Minibinder variants against a family I36 peptidase inhibitor

The binder covers a surface made mostly of loops on a family I36 peptidase inhibitor from Streptosporangiales, where aromatic side chains lie among charged residues and exposed backbone. The binder has 66 residues and meets this surface with two helices. Every structure and binding outcome here is a computational prediction, not a measurement.

Target sequence: MRPLHLLVTSALVAGALAMPAASAEGAVAAPPPCHAHVCLWTGANYTGSVFTWWEGNGNVFVGGTHADNVGSFVANRGACFVDTADSEWNWHDRRRASDGDYSANYRGRFGHKMDRIAPARYC

Starting binder: GAAETSARNRRRYDQLMDQYDETLDQLEQLRRQGQGGSPAGRALQARLKDLQRQIRVLQFKLFGIQ

Modelled complex:
């Protein structure tokens, strides 16, 4: 078998068009602006009622609407999400959110358990 | 005045939150020993419920959180 060498003259690929990106109509939308340190929504994809929190509020209960009912969140500041175990379970179930974290679908993770939010050092 | 009342409420809130966390730590310790359902564990759970009720009142006064 003789190797066949091919002289490839430099050819500019005129067809290297930047295809316009198809609209990213994904199921997960980019998070909306959160004008607090943390925003918690009852629904997925940043829908439903919003609860806002600033680190200066300290350790707070998120209220009846959001307790065990966080569908999505945005964190512009580190925070500690807490599941307060007033039952026979592990009561120090905690999940850290870092500055810049977000989740469009949090209910199946910790959102169905959490009922407090506190400064990050609480984690 | 109103500023003094707010400061007093914030100090009480911070005290109640500290007591809540201390009580929760005690309950956790009992649960690790298998004693969460004991009379002592149930008393700590009742204490947490009472503290949470008081905290909710101050949380609304201080932050408007219901």
């Amino acid at each position: 078998m003789r190797p066949l060498h091919l002289l490839v003259t430099s050819a500019l690929v005129a067809g290297a068009l930047a295809m316009p990106a198809a609209s990213a109509e994904g199921a997960v939308a980019a998070p909306p602006p959160c004008h607090a340190h943390v925003c918690l929504w009852t629904g997925a994809n940043y829908t439903g009622s919003v609860f806002t929190w600033w680190e200066g509020n300290g350790n707070v209960f998120v209220g009846g609407t959001h307790a065990d009912n966080v569908g999505s969140f945005v964190a512009n500041r580190g925070a500690c999400f807490v599941d307060t175990a007033d039952s026979e379970w592990n009561w120090h179930d905690r999940r850290r959110a870092s500055d810049g974290d977000y989740s469009a679908n949090y209910r199946g993770r910790f959102g169905h358990k959490m009922d407090r939010i506190a400064p990050a050092r609480y984690c | 005045g109103a500023a003094e009342t707010s400061a007093r409420n914030r100090r009480r809130y911070d005290q109640l939150m500290d007591q809540y966390d201390e009580t929760l730590d005690q309950l956790e310790q009992l649960r690790r020993q298998g004693q969460g359902g004991s009379p002592a564990g149930r008393a700590l759970q009742a204490r947490l419920k009472d503290l949470q009720r008081q905290i909710r009142v101050l949380q609304f006064k201080l932050f408007g959180i219901q």

Each round mutates the baseline, the best design so far. Residues belong to the binder unless assigned to the target.

1. Should I expect p.Asp21Lys with p.Arg31Tyr to leave binding intact, or change it? Expect a change, much for the worse. In helix 1, Asp21 forms a salt bridge with target Arg116, while Arg31 hydrogen-bonds to the backbone of target Ala85 and Ser87. The variant cannot be placed reliably, so repulsion between Lys21 and target Arg116 is only a plausible contributor. The starting design remains the baseline.

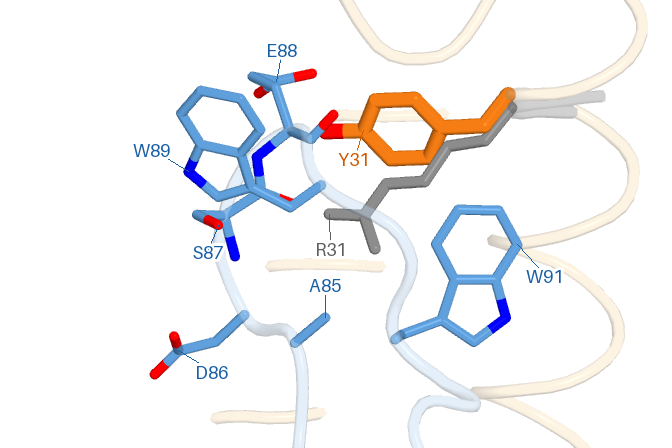
Mutation p.Arg31Tyr overlaid on the earlier pose, with the old side chain gray, the new orange, and target Ala85 to Trp89 and Trp91 blue. Dashes in these pictures mark polar contacts in a single prediction; the text counts only contacts that most of the models share.

2. What do p.Gln52Lys and p.Arg56Leu do to complex formation? It is predicted to be strongly favoured. In helix 2, position 52 rests against target Phe61 before and after. Arg56 has no steady partner, whereas Leu56 joins the packing around that ring. Better hydrophobic cover may explain the gain, though neither mutation is tested alone. Both enter the baseline.

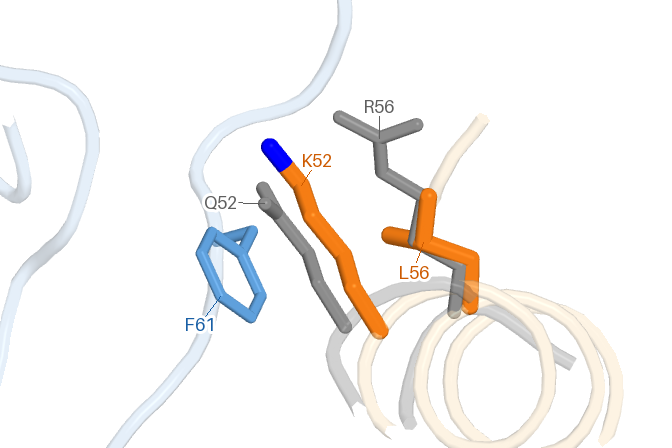
Mutations p.Gln52Lys and p.Arg56Leu beside target Phe61.

3. How do p.Tyr13Gly and p.Gln45Ile affect binding strength? Predicted strength increases. Gly13 gives up a hydrogen bond from helix 1 to the backbone of target Asn59. In helix 2, Ile45 lies against target Ser87 and Glu88, where glutamine makes no lasting contact, and this may outweigh the lost bond. Both mutations are carried forward.

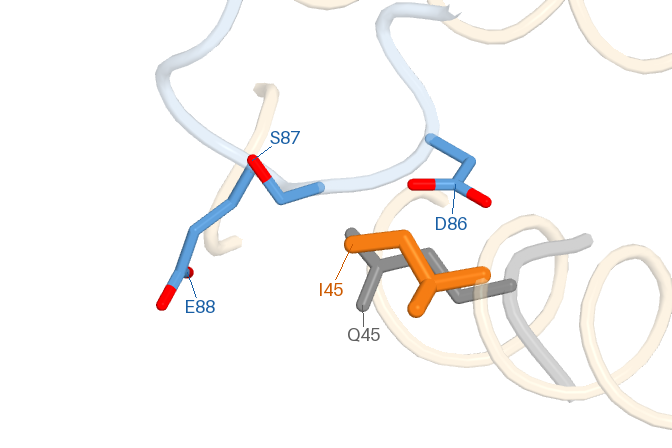
Mutation p.Gln45Ile beside target Asp86, Ser87 and Glu88.

4. Should I prioritize p.Glu28Tyr with p.Arg31Leu when choosing binders to make? No, predicted binding falls sharply. Tyr28 still meets target Trp91. Leu31, however, only grazes target Glu88, losing arginine's contact with target Trp91 and its hydrogen bonds to the target backbone at Ala85, Ser87 and Asn90. Leucine's side chain cannot donate such bonds, a likely part of the cost.

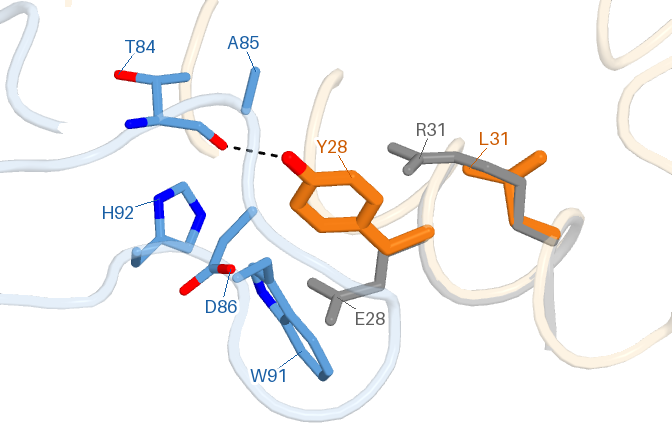
Mutations p.Arg31Leu and p.Glu28Tyr near target Ala85, Trp91 and His92, with the old binder overlaid on the new pose.

5. What is the net effect of p.Glu28Asp and p.Ile45Gln? A large loss in computed binding. Asp28 keeps the charge but is one carbon shorter, and it leaves target Trp91 to brush target Asn90. Gln45 gives up the contact with target Ser87 and Glu88, so both helices appear to loosen their hold on this loop.

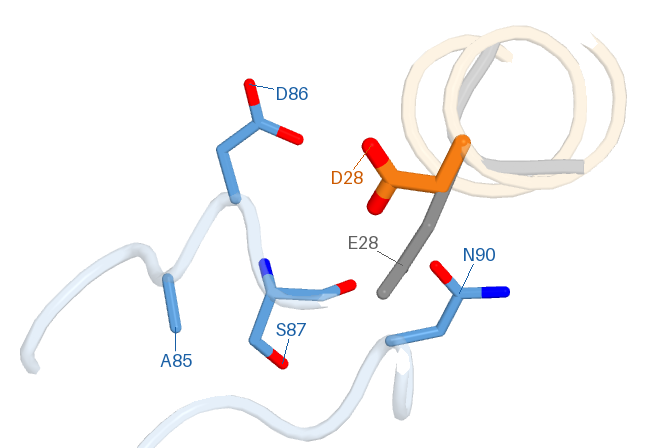
Mutation p.Glu28Asp near target Ala85 to Ser87 and Asn90, with the old binder overlaid on the new pose.

6. Should I expect p.Arg32Leu with p.Phe63Tyr to boost binding? No, expect a decline. Position 32 in helix 1 still touches target Trp91, and position 63 in helix 2 still touches target Asn57 and Val60. The contacts do not explain this result.

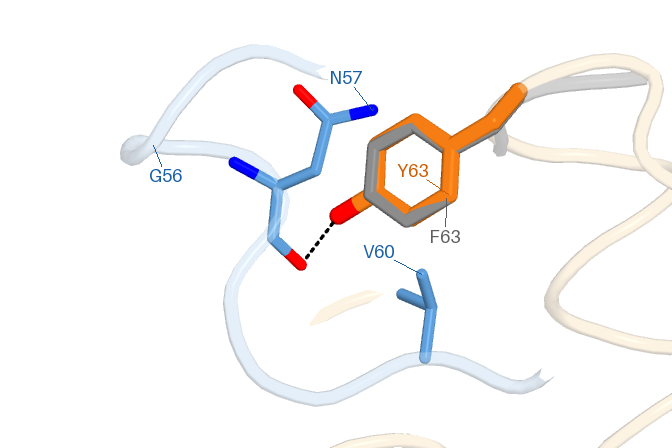
Mutation p.Phe63Tyr beside target Gly56, Asn57 and Val60.

7. Do p.Leu27Ile and p.Gly36His leave binding intact, or change it? They change it, greatly for the worse in the prediction. Leu27 in helix 1 skims target Ala85 to Ser87, and loop residue Gly36 skims target Glu88. Neither replacement holds a contact. Such faint interactions hardly explain the drop, although losing glycine's flexibility could strain the binder's loop.

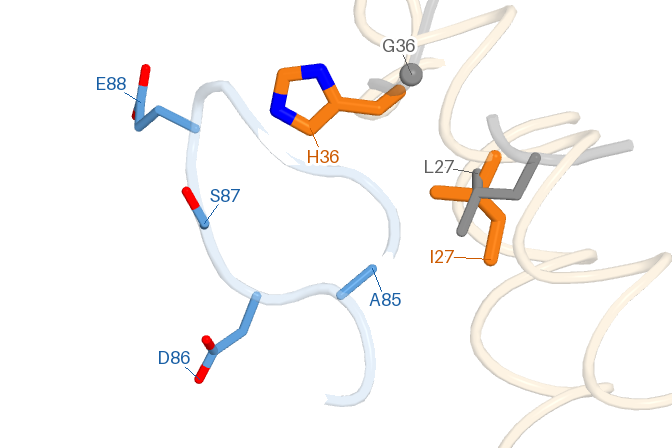
Mutations p.Leu27Ile and p.Gly36His near target Ala85 to Glu88.

8. What happens to complex formation with p.Met17Trp and p.Ile45Gln? It is predicted to be about the same. Trp17 in helix 1 keeps methionine's contacts with target Asn59, Phe61 and Arg116, adding target Val60 and a hydrogen bond to the target backbone at Asn59. Gln45 again loses its contacts, so a gain and a loss may cancel. The baseline stays.

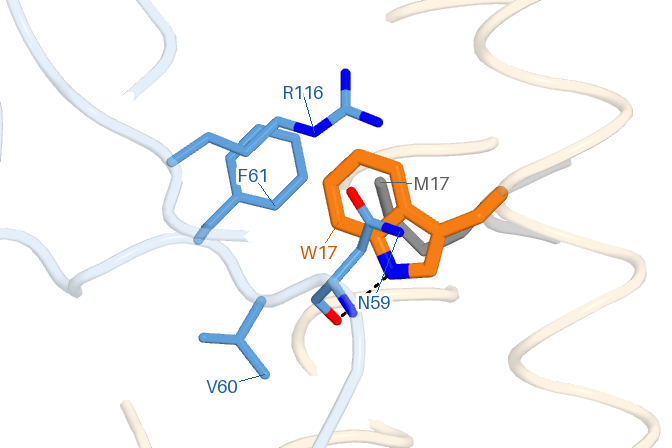
Mutation p.Met17Trp beside target Asn59, Val60, Phe61 and Arg116.

9. What impact do p.Met17Gln and p.Leu27Gln have on binding strength? Modelled strength decreases steeply. Gln17 and Gln27 hydrogen-bond to the backbone of target Asn59 and Ser87, respectively, but position 17 no longer covers target Phe61 and Arg116. The new polar bonds seem a poor trade for nonpolar packing.

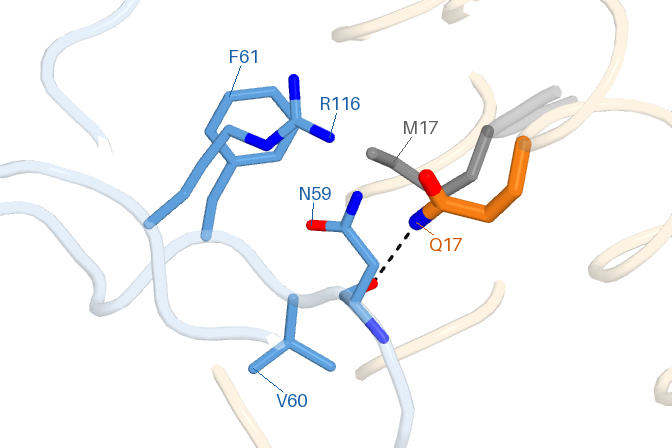
Mutation p.Met17Gln beside target Asn59, Val60, Phe61 and Arg116.

10. Does p.Glu28Asp with p.Ile65Gln deserve priority? No, predicted binding falls far below the baseline. Asp28 again misses target Trp91. In the binder's tail, Ile65 sits against target Phe51 and Val60, while polar Gln65 finds no steady place on this hydrophobic patch. Either loss could matter.

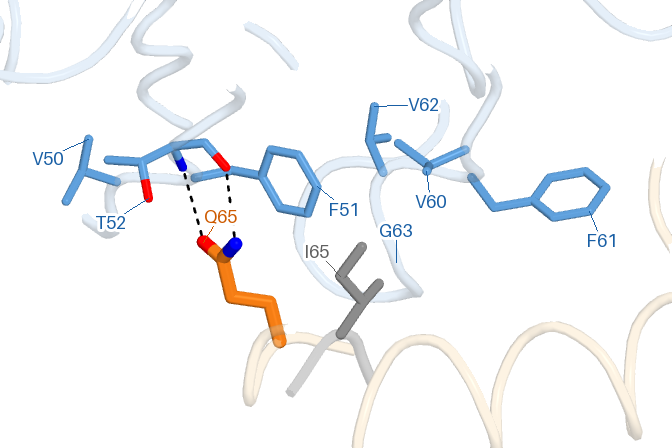
Mutation p.Ile65Gln near target Phe51, Val60 and their neighbours.

11. What is the net effect of p.Ile45Gln alone? A loss in predicted binding. Contact with target Ser87 and Glu88 disappears, and Arg31 slips off target Trp91. This supports a role for Ile45 in round 3. It also suggests that Asp28 deepens the loss in round 5 and that Trp17 compensates in round 8.

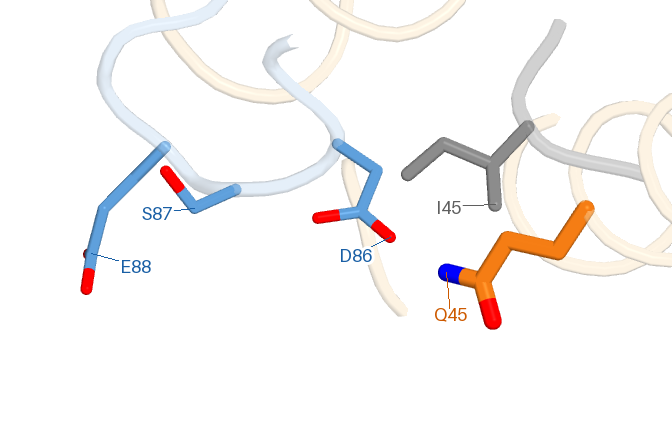
Mutation p.Ile45Gln beside target Asp86, Ser87 and Glu88.

12. Are p.Met17Glu and p.Phe63His likely to boost binding? No, expect a steep decline. Met17 covers target Asn59, Phe61 and Arg116, and Phe63 covers target Asn57 and Val60. The variant has no dependable modelled position, but more polar side chains plausibly suit these partly hydrophobic sites poorly.

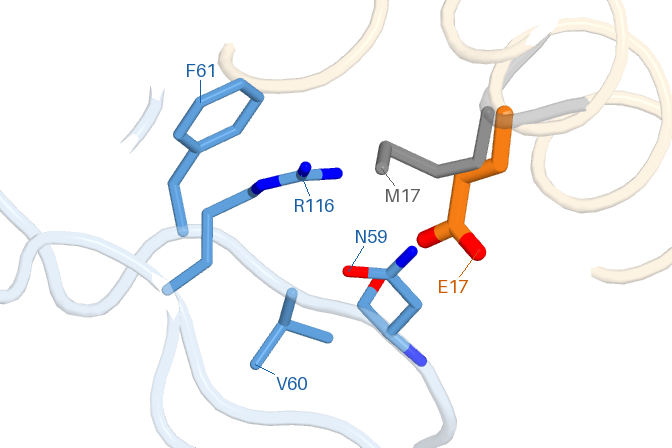
Mutation p.Met17Glu overlaid on the earlier pose, near target Asn59 to Phe61 and Arg116.

13. Should I expect binding to stay intact with p.Arg10Val and p.Ile55Arg? No, expect it to become much worse. Arg10 in helix 1 hydrogen-bonds to the backbone of target Gly56, which valine's side chain cannot do. Ile55 in helix 2 leans on target Phe61, where a bulky charged group may fit badly. Both explanations are tentative because the variant's placement is uncertain.

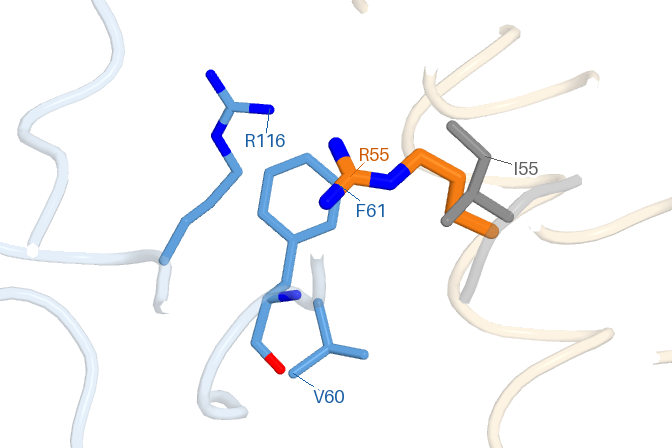
Mutation p.Ile55Arg overlaid on the earlier pose, near target Val60, Phe61 and Arg116.

14. How does complex formation respond to p.Tyr20Leu and p.Leu56Ile? It is predicted to be essentially unaffected. Leu20 in helix 1 loses tyrosine's contact with target Thr84 and its hydrogen bond to target Asp86, but both new residues still meet target Phe61. Covering that ring may matter more than exact shape here. Neither mutation is kept.

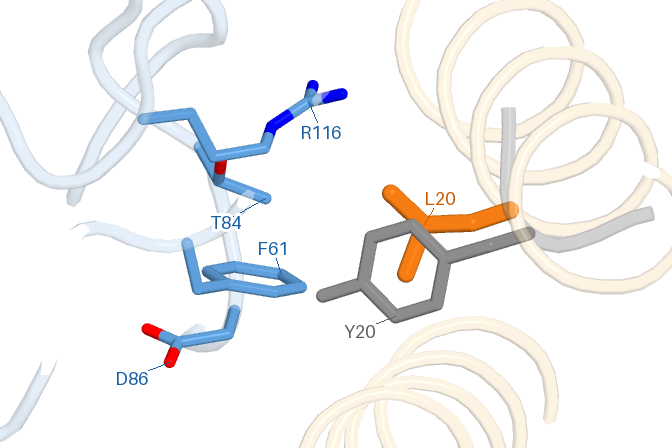
Mutation p.Tyr20Leu beside target Phe61, Thr84, Asp86 and Arg116.

15. How do p.Phe63Ser and p.Ile65Lys affect binding strength? Computed strength decreases greatly. Phe63 and Ile65 together cover target Phe51, Asn57 and Val60, and neither small serine nor charged lysine maintains a contact. Uncovering this patch probably accounts for the loss.

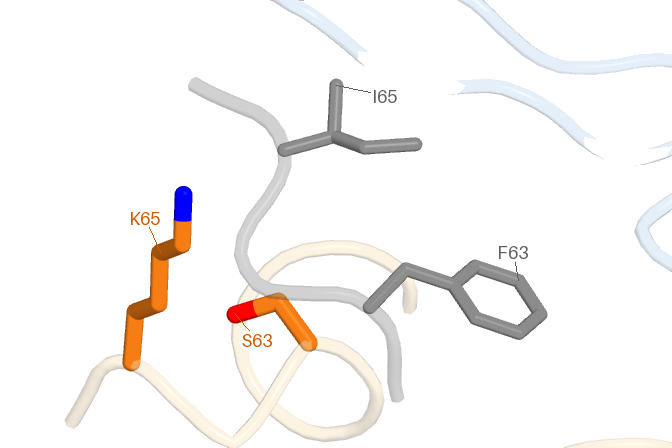
Mutations p.Ile65Lys and p.Phe63Ser, with the old binder overlaid on the new pose and no target residue near enough to draw.

16. Should I prioritize p.Arg31Leu with p.Leu48Val? No, expected binding falls heavily. Leu31 touches target Glu88 and Trp91 this time but again makes no bonds to the target backbone, suggesting that packing alone is insufficient. The shorter Val48 in helix 2 also loses target Asp86, so the cost may be shared.

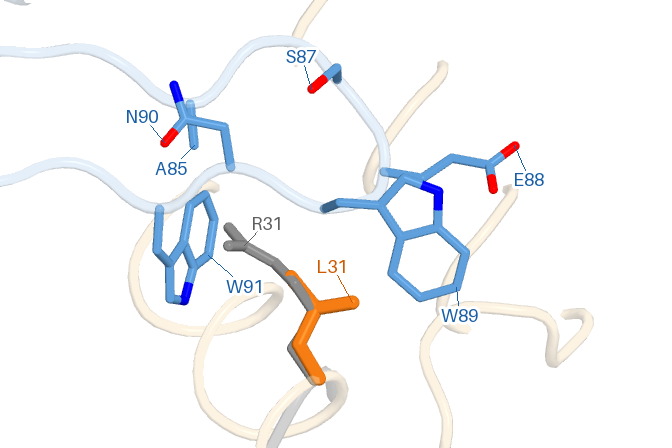
Mutation p.Arg31Leu beside target Ala85 and Ser87 to Trp91.

17. What is the net effect of p.Arg31Gln and p.Gln66Phe? A large predicted loss. Neutral Gln31 hydrogen-bonds to the backbone of target Ser87, Glu88 and Asn90 but loses target Ala85 and Trp91. Terminal residue 66 keeps its backbone bond with target Gly64. Charge or reach at position 31 may be what is missing, though Phe66 could also contribute.

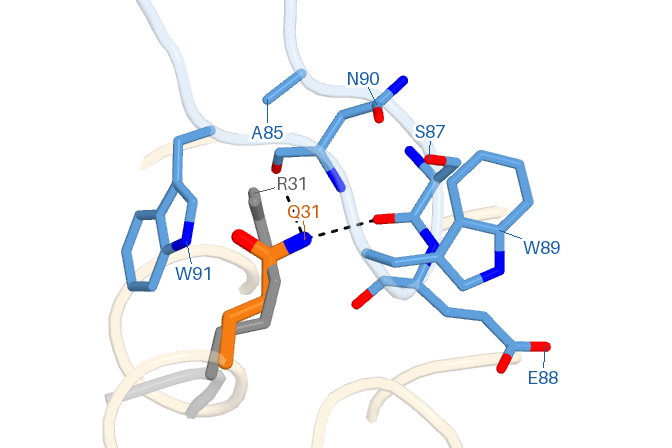
Mutation p.Arg31Gln beside target Ala85 and Ser87 to Trp91.

18. Should I expect p.Arg31Lys to boost binding? Yes, a boost is predicted. Lysine preserves the bonds to the backbone of target Ala85, Ser87 and Asn90, stays against target Trp91 and adds contact with target Glu88. Its compact positive tip may fit this acidic loop better than arginine's broad one. The mutation joins the baseline.

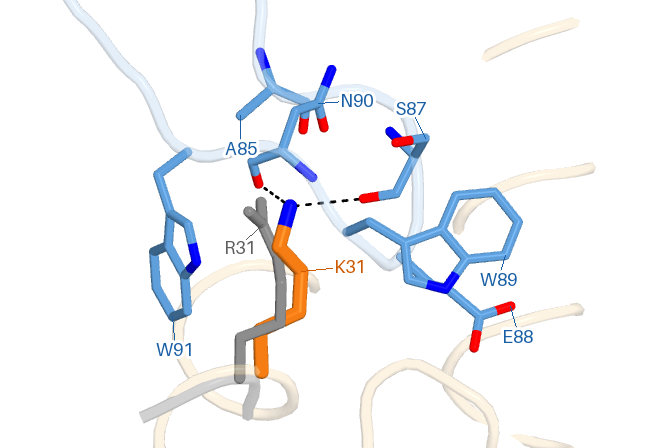
Mutation p.Arg31Lys beside target Ala85 and Ser87 to Trp91.

The best design overall carries p.Tyr13Gly, p.Arg31Lys, p.Gln45Ile, p.Gln52Lys and p.Arg56Leu. It is predicted to bind far better than the start, with a confidently modelled interface.

Final binder: GAAETSARNRRRGDQLMDQYDETLDQLEQLKRQGQGGSPAGRALIARLKDLKRQILVLQFKLFGIQ

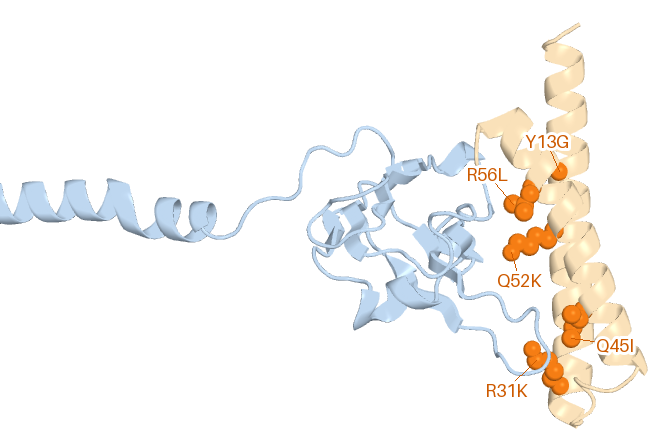
The final complex, with the target pale blue, the binder pale orange and side chains that differ from the start as orange spheres.

What does this target want from a binder? The predictions favour hydrophobic cover of target Phe61 from positions 17, 20, 55 and 56, with some apparent freedom of shape at 17, 20 and 56. They also favour Phe63 and Ile65 over the patch around target Val60. Along the target loop from Ala85 to Trp91, they favour a positive hydrogen-bond donor at 31, preferably lysine, with isoleucine at 45 and the reach of glutamate at 28. Asp21 supplies an acidic partner for target Arg116.

The evidence on what to avoid comes mostly from paired mutations. It argues against polar replacements at 17, 45, 55, 63 and 65, a shorter side chain at 28, a neutral one at 31 and a reversed charge at 21.